# Fitting a helical minibinder to a DUF1364 protein

The starting design is an 86-residue minibinder that rests mainly through its first and third helices on a DUF1364 domain-containing protein from Burkholderiaceae.

Target sequence: MTARISGLGIPKALTYRNKRIRESARDEECLVRLPGICMHGTAATIWSHYRGSAGGKGGALKSDDLCGAYACTACDAAYDGQQPPPAGMTYADVVAAWHEGHIRSIVRLHAKGVI

Starting design: MKKIFELFKQFKEVMKSLAVRYKKKIDDEESKKRLKRIEEEFEKLDKKFSAFLKKAPKADSKEELIKLHKGYKEVFKAFMLFFRLN

Backbone model:
């Protein structure tokens, strides 16, 4: 159980997992909302995980369940790099939109009592 | 930039609500000190974000916004792990 203690007094090595968050995407709208590619509606919304290297390792592993967003499968695919960015946007713009969606999603999770 | 500022305000209100809920349940001094440190780090990030917004018309800010958000995410993660919300 050795984990690096962060300056905030909480071990950073622990991965937060929360099945309620992952399953909460049912009937939620996409909050990433990439123009021109967002599917809109609630039928295809998933919990999209943060795509980034924590500690320098590998993008195939899903990140911490707190680090996600309600995204339709098309917006998630663009964030994952499986689909080109919308017209007029760079990948950096897609990443920024995903981070905004993350903030909206945390607010939504709290409002519905999941967290 | 004004829209993202409102999103961060909402995020901050979520953080405050969770802190209030947990403080009512905490009875030991070590836990109170840990929560205070998390709140202090949040305030430091909030000051950086406010300074960034004052400069926003002058800069392409997407990378800096993402860096600030990563900082908020780490504080939020530490907060949630501390409270063990499952």
């Amino acid at each position: 159980m050795t984990a690096r203690i962060s300056g905030l007094g909480i071990p950073k090595a622990l991965t937060y997992r929360n099945k309620r968050i992952r399953e909460s995407a049912r009937d939620e709208e996409c909050l990433v909302r990439l123009p021109g590619i967002c599917m809109h509606g609630t039928a295809a919304t998933i919990w999209s995980h943060y795509r980034g290297s924590a500690g320098g390792k590998g993008g195939a592993l899903k990140s911490d369940d707190l680090c996600g967003a309600y995204a339709c499968t098309a917006c998630d695919a663009a964030y994952d790099g499986q689909q080109p960015p919308p017209a007029g946007m760079t990948y950096a713009d897609v990443v920024a939109a995903w981070h905004e969606g993350h903030i909206r999603s945390i607010v939504r999770l709290h409002a519905k009592g999941v967290i | 930039m004004k829209k993202i500022f409102e999103l961060f305000k909402q995020f901050k209100e979520v953080m405050k609500s969770l802190a209030v809920r947990y403080k009512k349940k905490i009875d030991d001094e070590e836990s109170k000190k840990r929560l205070k440190r998390i709140e202090e780090e949040f305030e430091k990030l909030d000051k950086k974000f406010s300074a960034f917004l004052k400069k926003a018309p002058k800069a392409d800010s997407k990378e800096e916004l993402i860096k600030l958000h990563k900082g908020y995410k780490e504080v939020f993660k530490a907060f949630m792990l501390f409270f063990r919300l499952n």

Helix 1 lies along the target helix carrying E100, I103, V107 and H110. Helix 3 runs from a salt bridge with target D93, past H99, to the target loops bearing L66, D64 and Y16. Helix 2 touches target L8.

All structures and binding outcomes here are computed predictions, with no affinity measurements behind them. Each candidate adds several mutations to the running best and is compared with it, so its outcome belongs to the whole set.

## Helix 3 and the target loops

The first candidate changes R to F at position 21, A to Y at 78 and L to Y at 81. The result is a large predicted loss, and the starting design stays. Binder A78 and L81 originally pack against target I10 and its neighbors, where two bulky rings may not fit. The candidate cannot be placed reliably on the target, so its contacts are unknown.

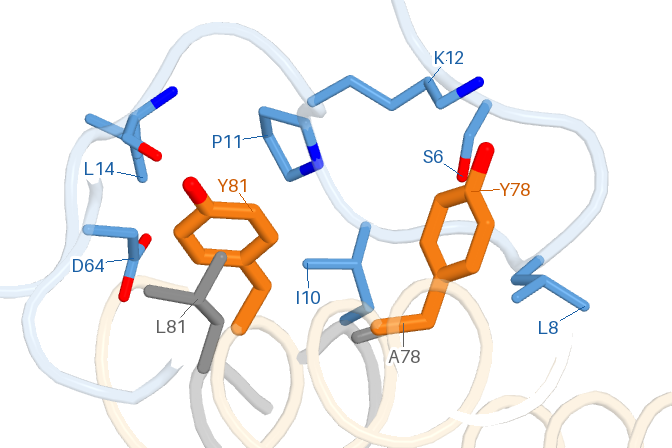
L to Y at 81 and A to Y at 78, laid onto the earlier pose near target L8, I10 and L14, with old side chains gray, new ones orange and target residues blue. Only one of the repeated predictions is pictured each time, with dashes for its possible hydrogen bonds; a bond that most other predictions lack is treated as absent in the text.

Changing D to P at position 60, K to M at 73 and M to F at 80 is predicted to strengthen binding, and all three carry forward. Binder K73 touched target C67; methionine, flexible but uncharged, also reaches Y50 and H102. Binder F80 keeps target L66 and I115 and adds Y16. Fuller nonpolar packing is a plausible cause, while binder position 60 makes no lasting contact before or after.

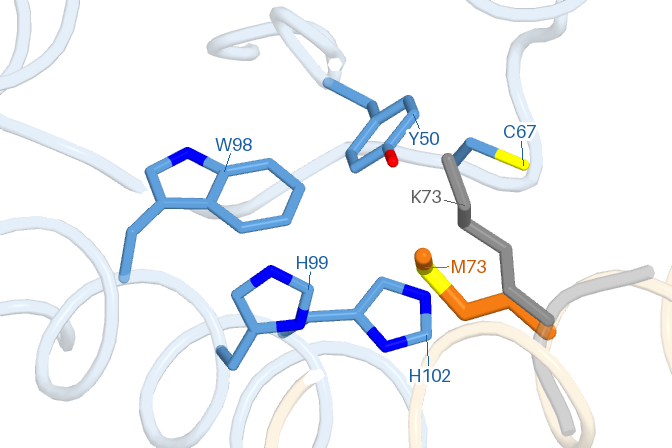
K to M at 73, beside target Y50, C67 and H102.

With K to F at position 62, F to Y at 76 and L to I at 81, the next candidate is a much poorer predicted binder and is dropped. Position 62 loses its salt bridge to target D93. Binder Y76 hydrogen-bonds to target H102 but gives up I106, perhaps a poor trade in a nonpolar spot. Binder I81 keeps target L14 and Y16 and adds I10.

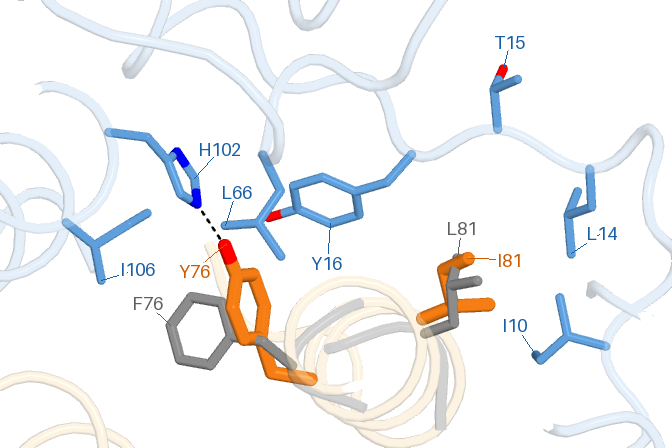
L to I at 81 and F to Y at 76, near target L14, Y16, L66 and H102.

## Along helix 3, from target H99 to D64

The combination of I to L at position 66, F to K at 82 and N to W at 86 is computed to be strongly unfavorable and is not kept. Binder I66 packed against target V95, A96 and H99, whereas leucine retains only V95, suggesting that branching matters. Binder K82 merely grazes target L8 and I10, which phenylalanine covered, and binder W86 finds no stable partner.

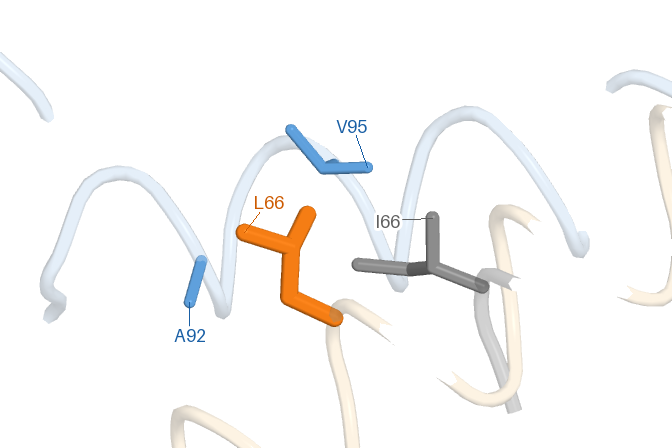
I to L at 66 near target A92 and V95, with the old binder laid onto the new pose.

Mutating L to H at position 18, K to F at 48 and K to F at 70 is expected to hurt considerably, so the running best stands. Binder H18 hydrogen-bonds to target H110, and binder F70 spreads from target Y50 to A54, L61 and H99. Position 48 stays out of contact. However, binder H69 loses its hydrogen bond to target H99, and binder F11 leaves target I103. The new contacts may come at the expense of established ones.

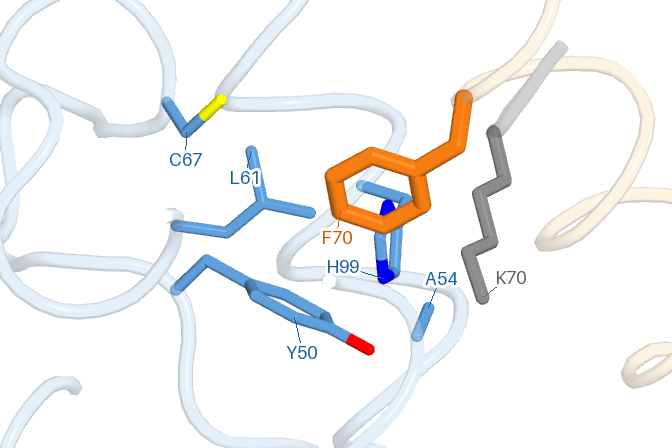
K to F at 70, among target Y50, A54, L61 and H99.

The next candidate carries R to I at position 21, K to N at 77, A to Q at 78 and F to D at 80. It is predicted to weaken binding sharply and is discarded. The pose shifts, and binder position 77 loses its salt bridge to target D64. At 80, a ring that packed against target Y16, L66 and I115 becomes a carboxylate near target D65, where repulsion is likely. Positions 21 and 78 lose their contacts.

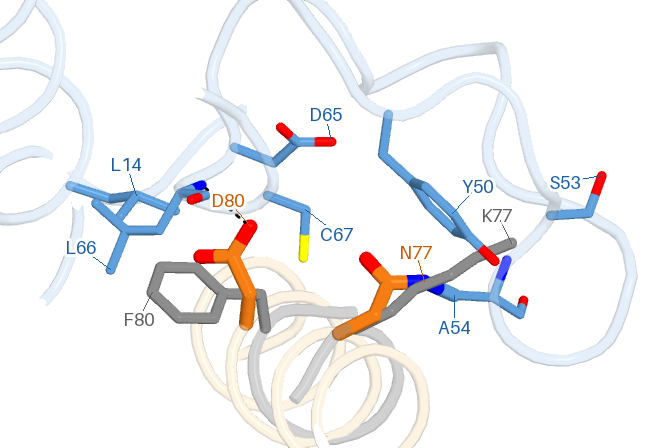
K to N at 77 and F to D at 80 near target A54, D65, L66 and C67, with the old binder laid onto the new pose.

## The target helix around H102 and I103

L to E at position 7, Q to I at 10 and V to I at 75 together give a predicted loss and are set aside. Binder L7 lay across target E100, I103 and R104. Glutamate forms a salt bridge with R104 but leaves the other two, so the charge pair may not repay the lost packing. Binder I10 gains target V107, while position 75 loses target I5.

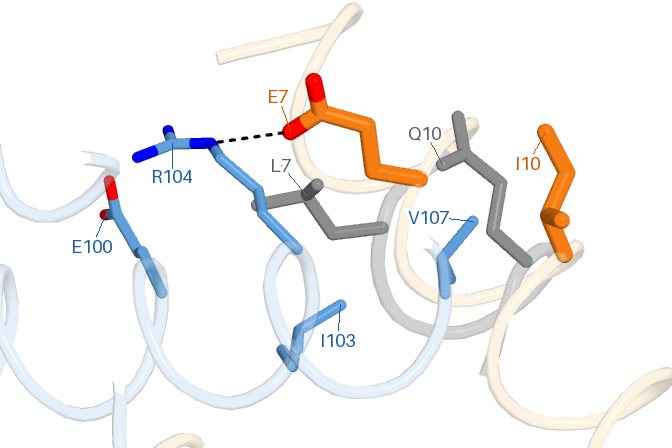
L to E at 7 and Q to I at 10, facing target I103, R104 and V107.

A candidate with K to E at position 48, H to M at 69 and M to R at 73 is a poorer predicted binder and goes no further. Binder H69 hydrogen-bonded to target H99 and H102, which methionine does not reproduce. Binder R73 keeps its predecessor's neighbors but brings a charge among them. Either could outweigh the new salt bridge from binder E48 to target R4.

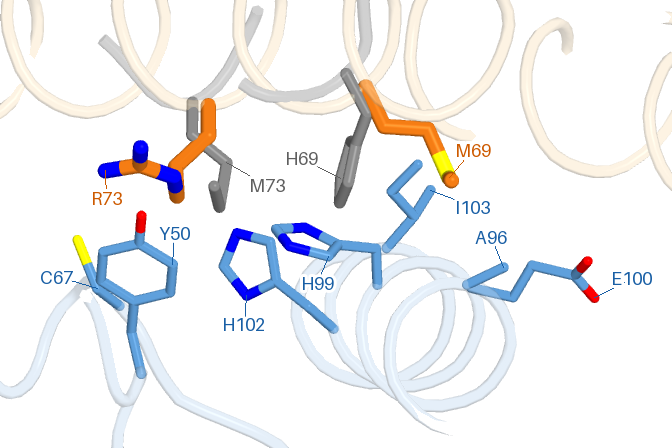
M to R at 73 and H to M at 69, near target Y50, H99 and H102.

## The binder's C-terminal end and the target's N-terminal loop

Changing R to K at position 21, I to K at 66, K to Y at 77 and F to Y at 82 produces a large predicted loss, leaving the running best unchanged. Position 21 loses its hydrogen bond to the target I115 backbone, and positions 66 and 82 fall out of contact. Binder Y77 touches target I5 and L61 instead of pairing with D64. Helix 3 appears to loosen at both ends.

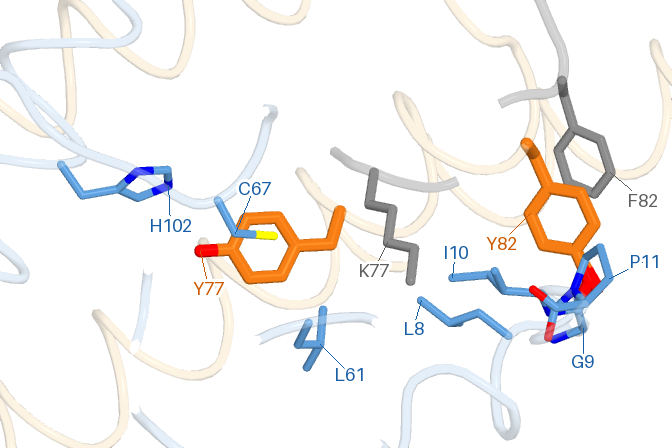
K to Y at 77 and F to Y at 82, near target L8, I10 and L61.

Y to F at position 22, I to L at 38, K to R at 77 and A to Q at 78 yield a predicted gain, and this candidate becomes the running best. Arginine keeps the salt bridge to target D64, packs against L66 and hydrogen-bonds to the backbone of K12 and L14. Its guanidinium group can serve several acceptors at once, which may explain the gain. Binder L38 also reaches target L8, while binder Q78 only brushes the target and F22 stays clear.

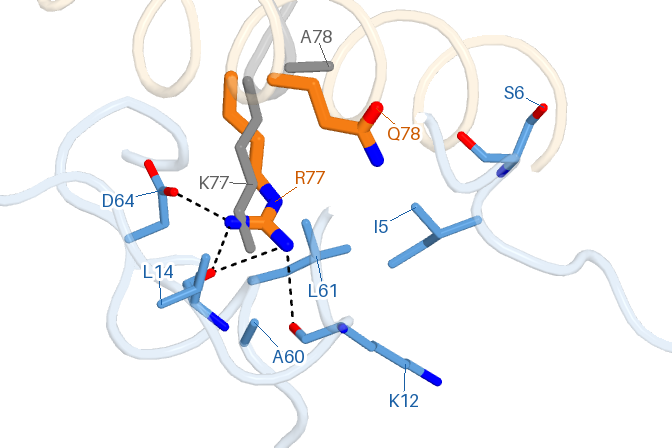
K to R at 77 and A to Q at 78, near target K12, L14 and D64.

The set of L to N at position 7, L to E at 18 and Q to M at 78 is computed to be unfavorable and is rejected. Binder M78 packs against target I5 and I10, and binder E18 trades packing on target H110 for a hydrogen bond. Binder N7 hardly reaches target I103 and R104, again suggesting a cost for removing that leucine.

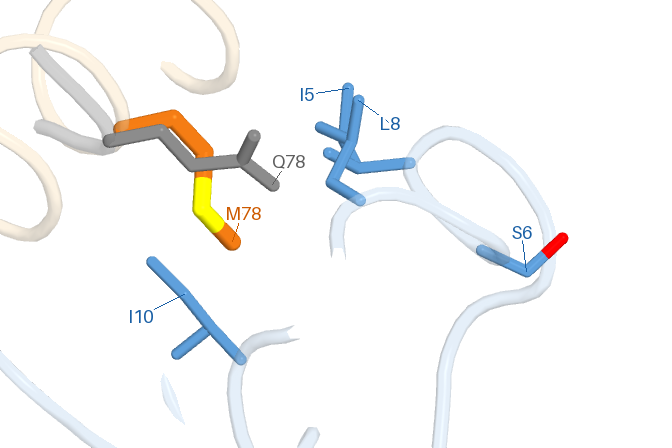
Q to M at 78, beside target I5 and I10.

Substituting I to V at position 4, M to L at 73 and L to M at 81 is expected to hurt, and none is retained. Binder V4 still meets target E100. Binder L73, however, misses target Y50 and W98, both within methionine's reach, and binder M81 loses target I10. Even conservative swaps seem able to thin the packing.

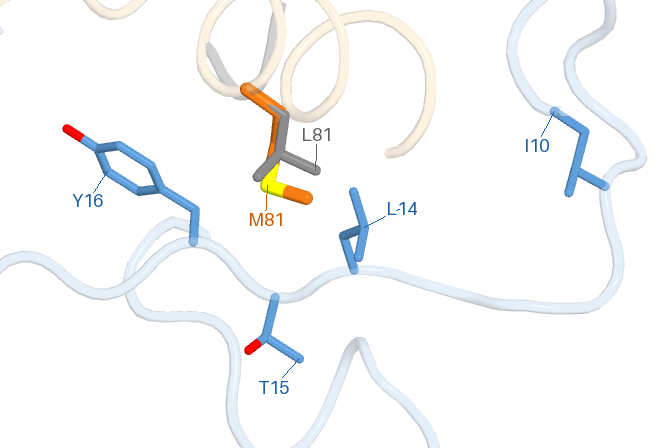
L to M at 81, near target I10, L14, T15 and Y16.

With R to Y at position 21, I to R at 66, F to M at 80 and L to I at 81, predicted binding falls steeply, and the running best holds. No dependable pose emerges to show why. The mutations do disturb both ends of helix 3, putting a charge where isoleucine met target A96 and H99 and removing the ring beside target Y16.

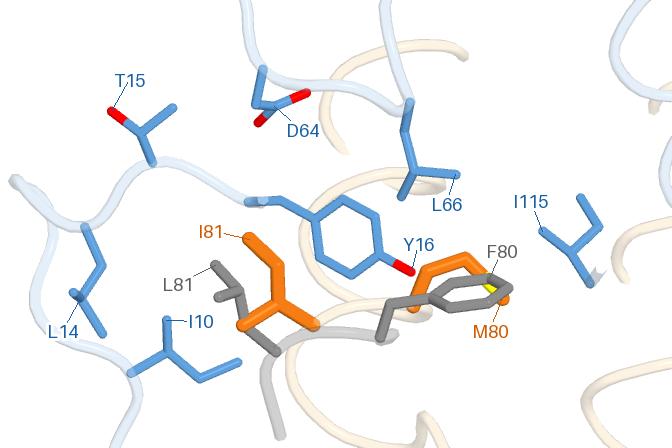
L to I at 81 and F to M at 80, near target L14, Y16, L66 and I115.

## The surface around target I106 and H110

L to I at position 18, M to R at 73 and F to H at 76 are predicted to weaken binding and are left behind. Binder I18 still packs against target H110, but binder R73 lacks the contacts with target W98 and H102. Binder H76 keeps target I106 while losing L66 and I115. Polar side chains seem ill suited to this stretch of helix 3.

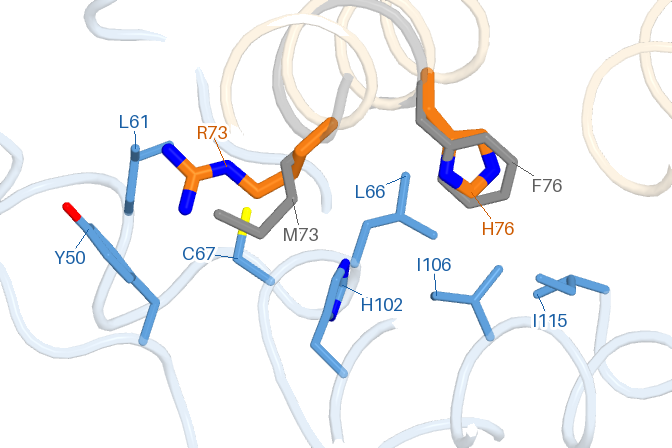
M to R at 73 and F to H at 76, near target Y50, C67, L66 and I106.

The candidate with L to Y at position 18, E to K at 40 and F to L at 76 is a better predicted binder and takes over as the running best. Binder Y18 packs against target H110 and I115, hydrogen-bonding to the former and to the latter's backbone. Histidine and glutamate also bonded to H110, so tyrosine's combination of packing and backbone contact may be what counts. Binder L76 gives up target I115 but keeps L66 and I106, and binder K40 has no steady partner.

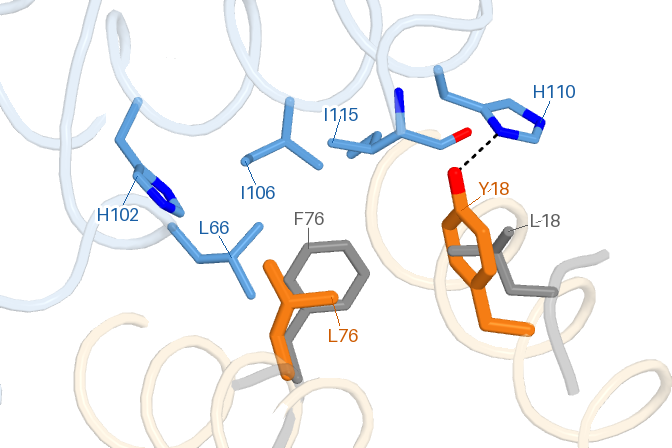
F to L at 76 and L to Y at 18, near target L66, I106, H110 and I115.

## Helix 1 and the interface edges

Changing I to S at position 4, L to Y at 7, Q to L at 10 and E to D at 74 brings a predicted loss, so the running best remains. Binder S4 hydrogen-bonds to target E100, binder L10 packs against target V107, and position 74 still just grazes target L61. Binder Y7 keeps only target R104, and binder V14 loses target V107, suggesting that helix 1 sits less snugly.

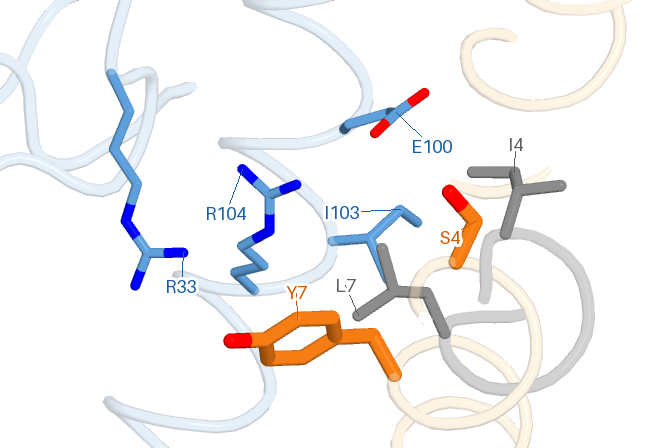
L to Y at 7 and I to S at 4, near target E100, I103 and R104.

Q to M at position 10, R to E at 37 and G to E at 71 are computed to be unfavorable and are not adopted. Binder M10 gains packing on target V107, and the other two positions have no steady contact before or after. The contacts do not explain this outcome.

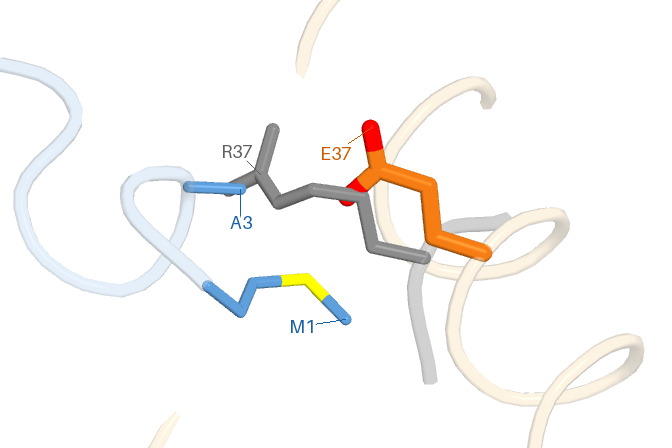
R to E at 37, near target M1 and A3.

Mutating V to A at position 14, K to M at 62, K to Y at 70 and L to F at 81 is expected to hurt badly, and the candidate is dropped. Binder A14 no longer reaches target V107, and binder M62 cannot form the salt bridge to target D93. Binder Y70 adds target A54 but loses the hydrogen bond to Y50, while binder F81 keeps leucine's neighbors. The scattered lost contacts probably add up.

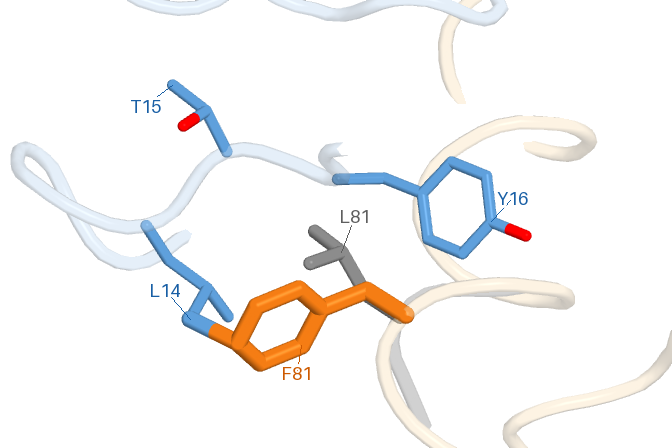
L to F at 81, beside target L14, T15 and Y16.

## What the target asks of a binder

The best design overall is the candidate that introduced Y18, K40 and L76. It also inherits F22, L38, P60, M73, R77, Q78 and F80. It has a confidently modelled interface and is a far better predicted binder than the start.

Final design: MKKIFELFKQFKEVMKSYAVRFKKKIDDEESKKRLKRLEKEFEKLDKKFSAFLKKAPKAPSKEELIKLHKGYMEVLRQFFLFFRLN

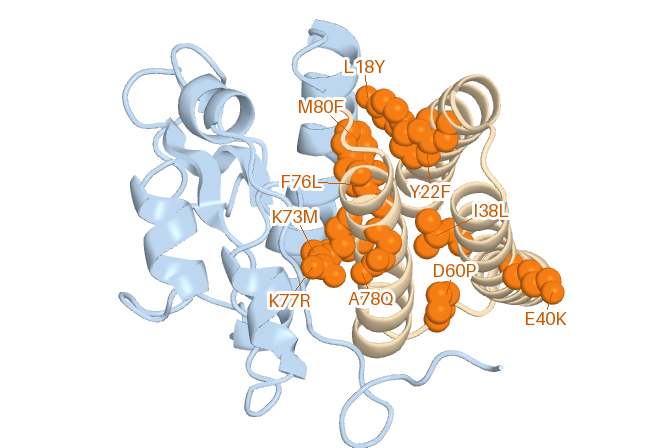
The final complex, with the target pale blue, the binder pale orange and side chains that differ from the start as orange spheres.

Since no mutation was tested alone, preferences at single positions are inferences. On binder helix 1, the predictions favor nonpolar L7, F11 and V14 along target I103, I106 and V107, followed by a tyrosine at 18 that both packs and hydrogen-bonds at target H110 and I115.

On helix 3, they favor isoleucine at 66 against target V95, A96 and H99, and histidine at 69 bonding to target H99 and H102. Position 73 suits a long, uncharged methionine reaching target Y50 and W98. Binder L76, F80 and L81 supply nonpolar cover for target L66, I106, I115 and Y16. Positive charges fit where they have partners: binder K62 with target D93, K70 hydrogen-bonding to target Y50, and R77 with target D64 and the L14 backbone.

The predictions argue against charged or polar groups at binder positions 7, 66, 73, 76 and 80, aromatic rings at 70, and giving up either salt bridge. Every candidate that replaces binder L7, I66 or L81 is a poorer predicted binder. Added contacts at the edges are not expected to help when established ones are lost.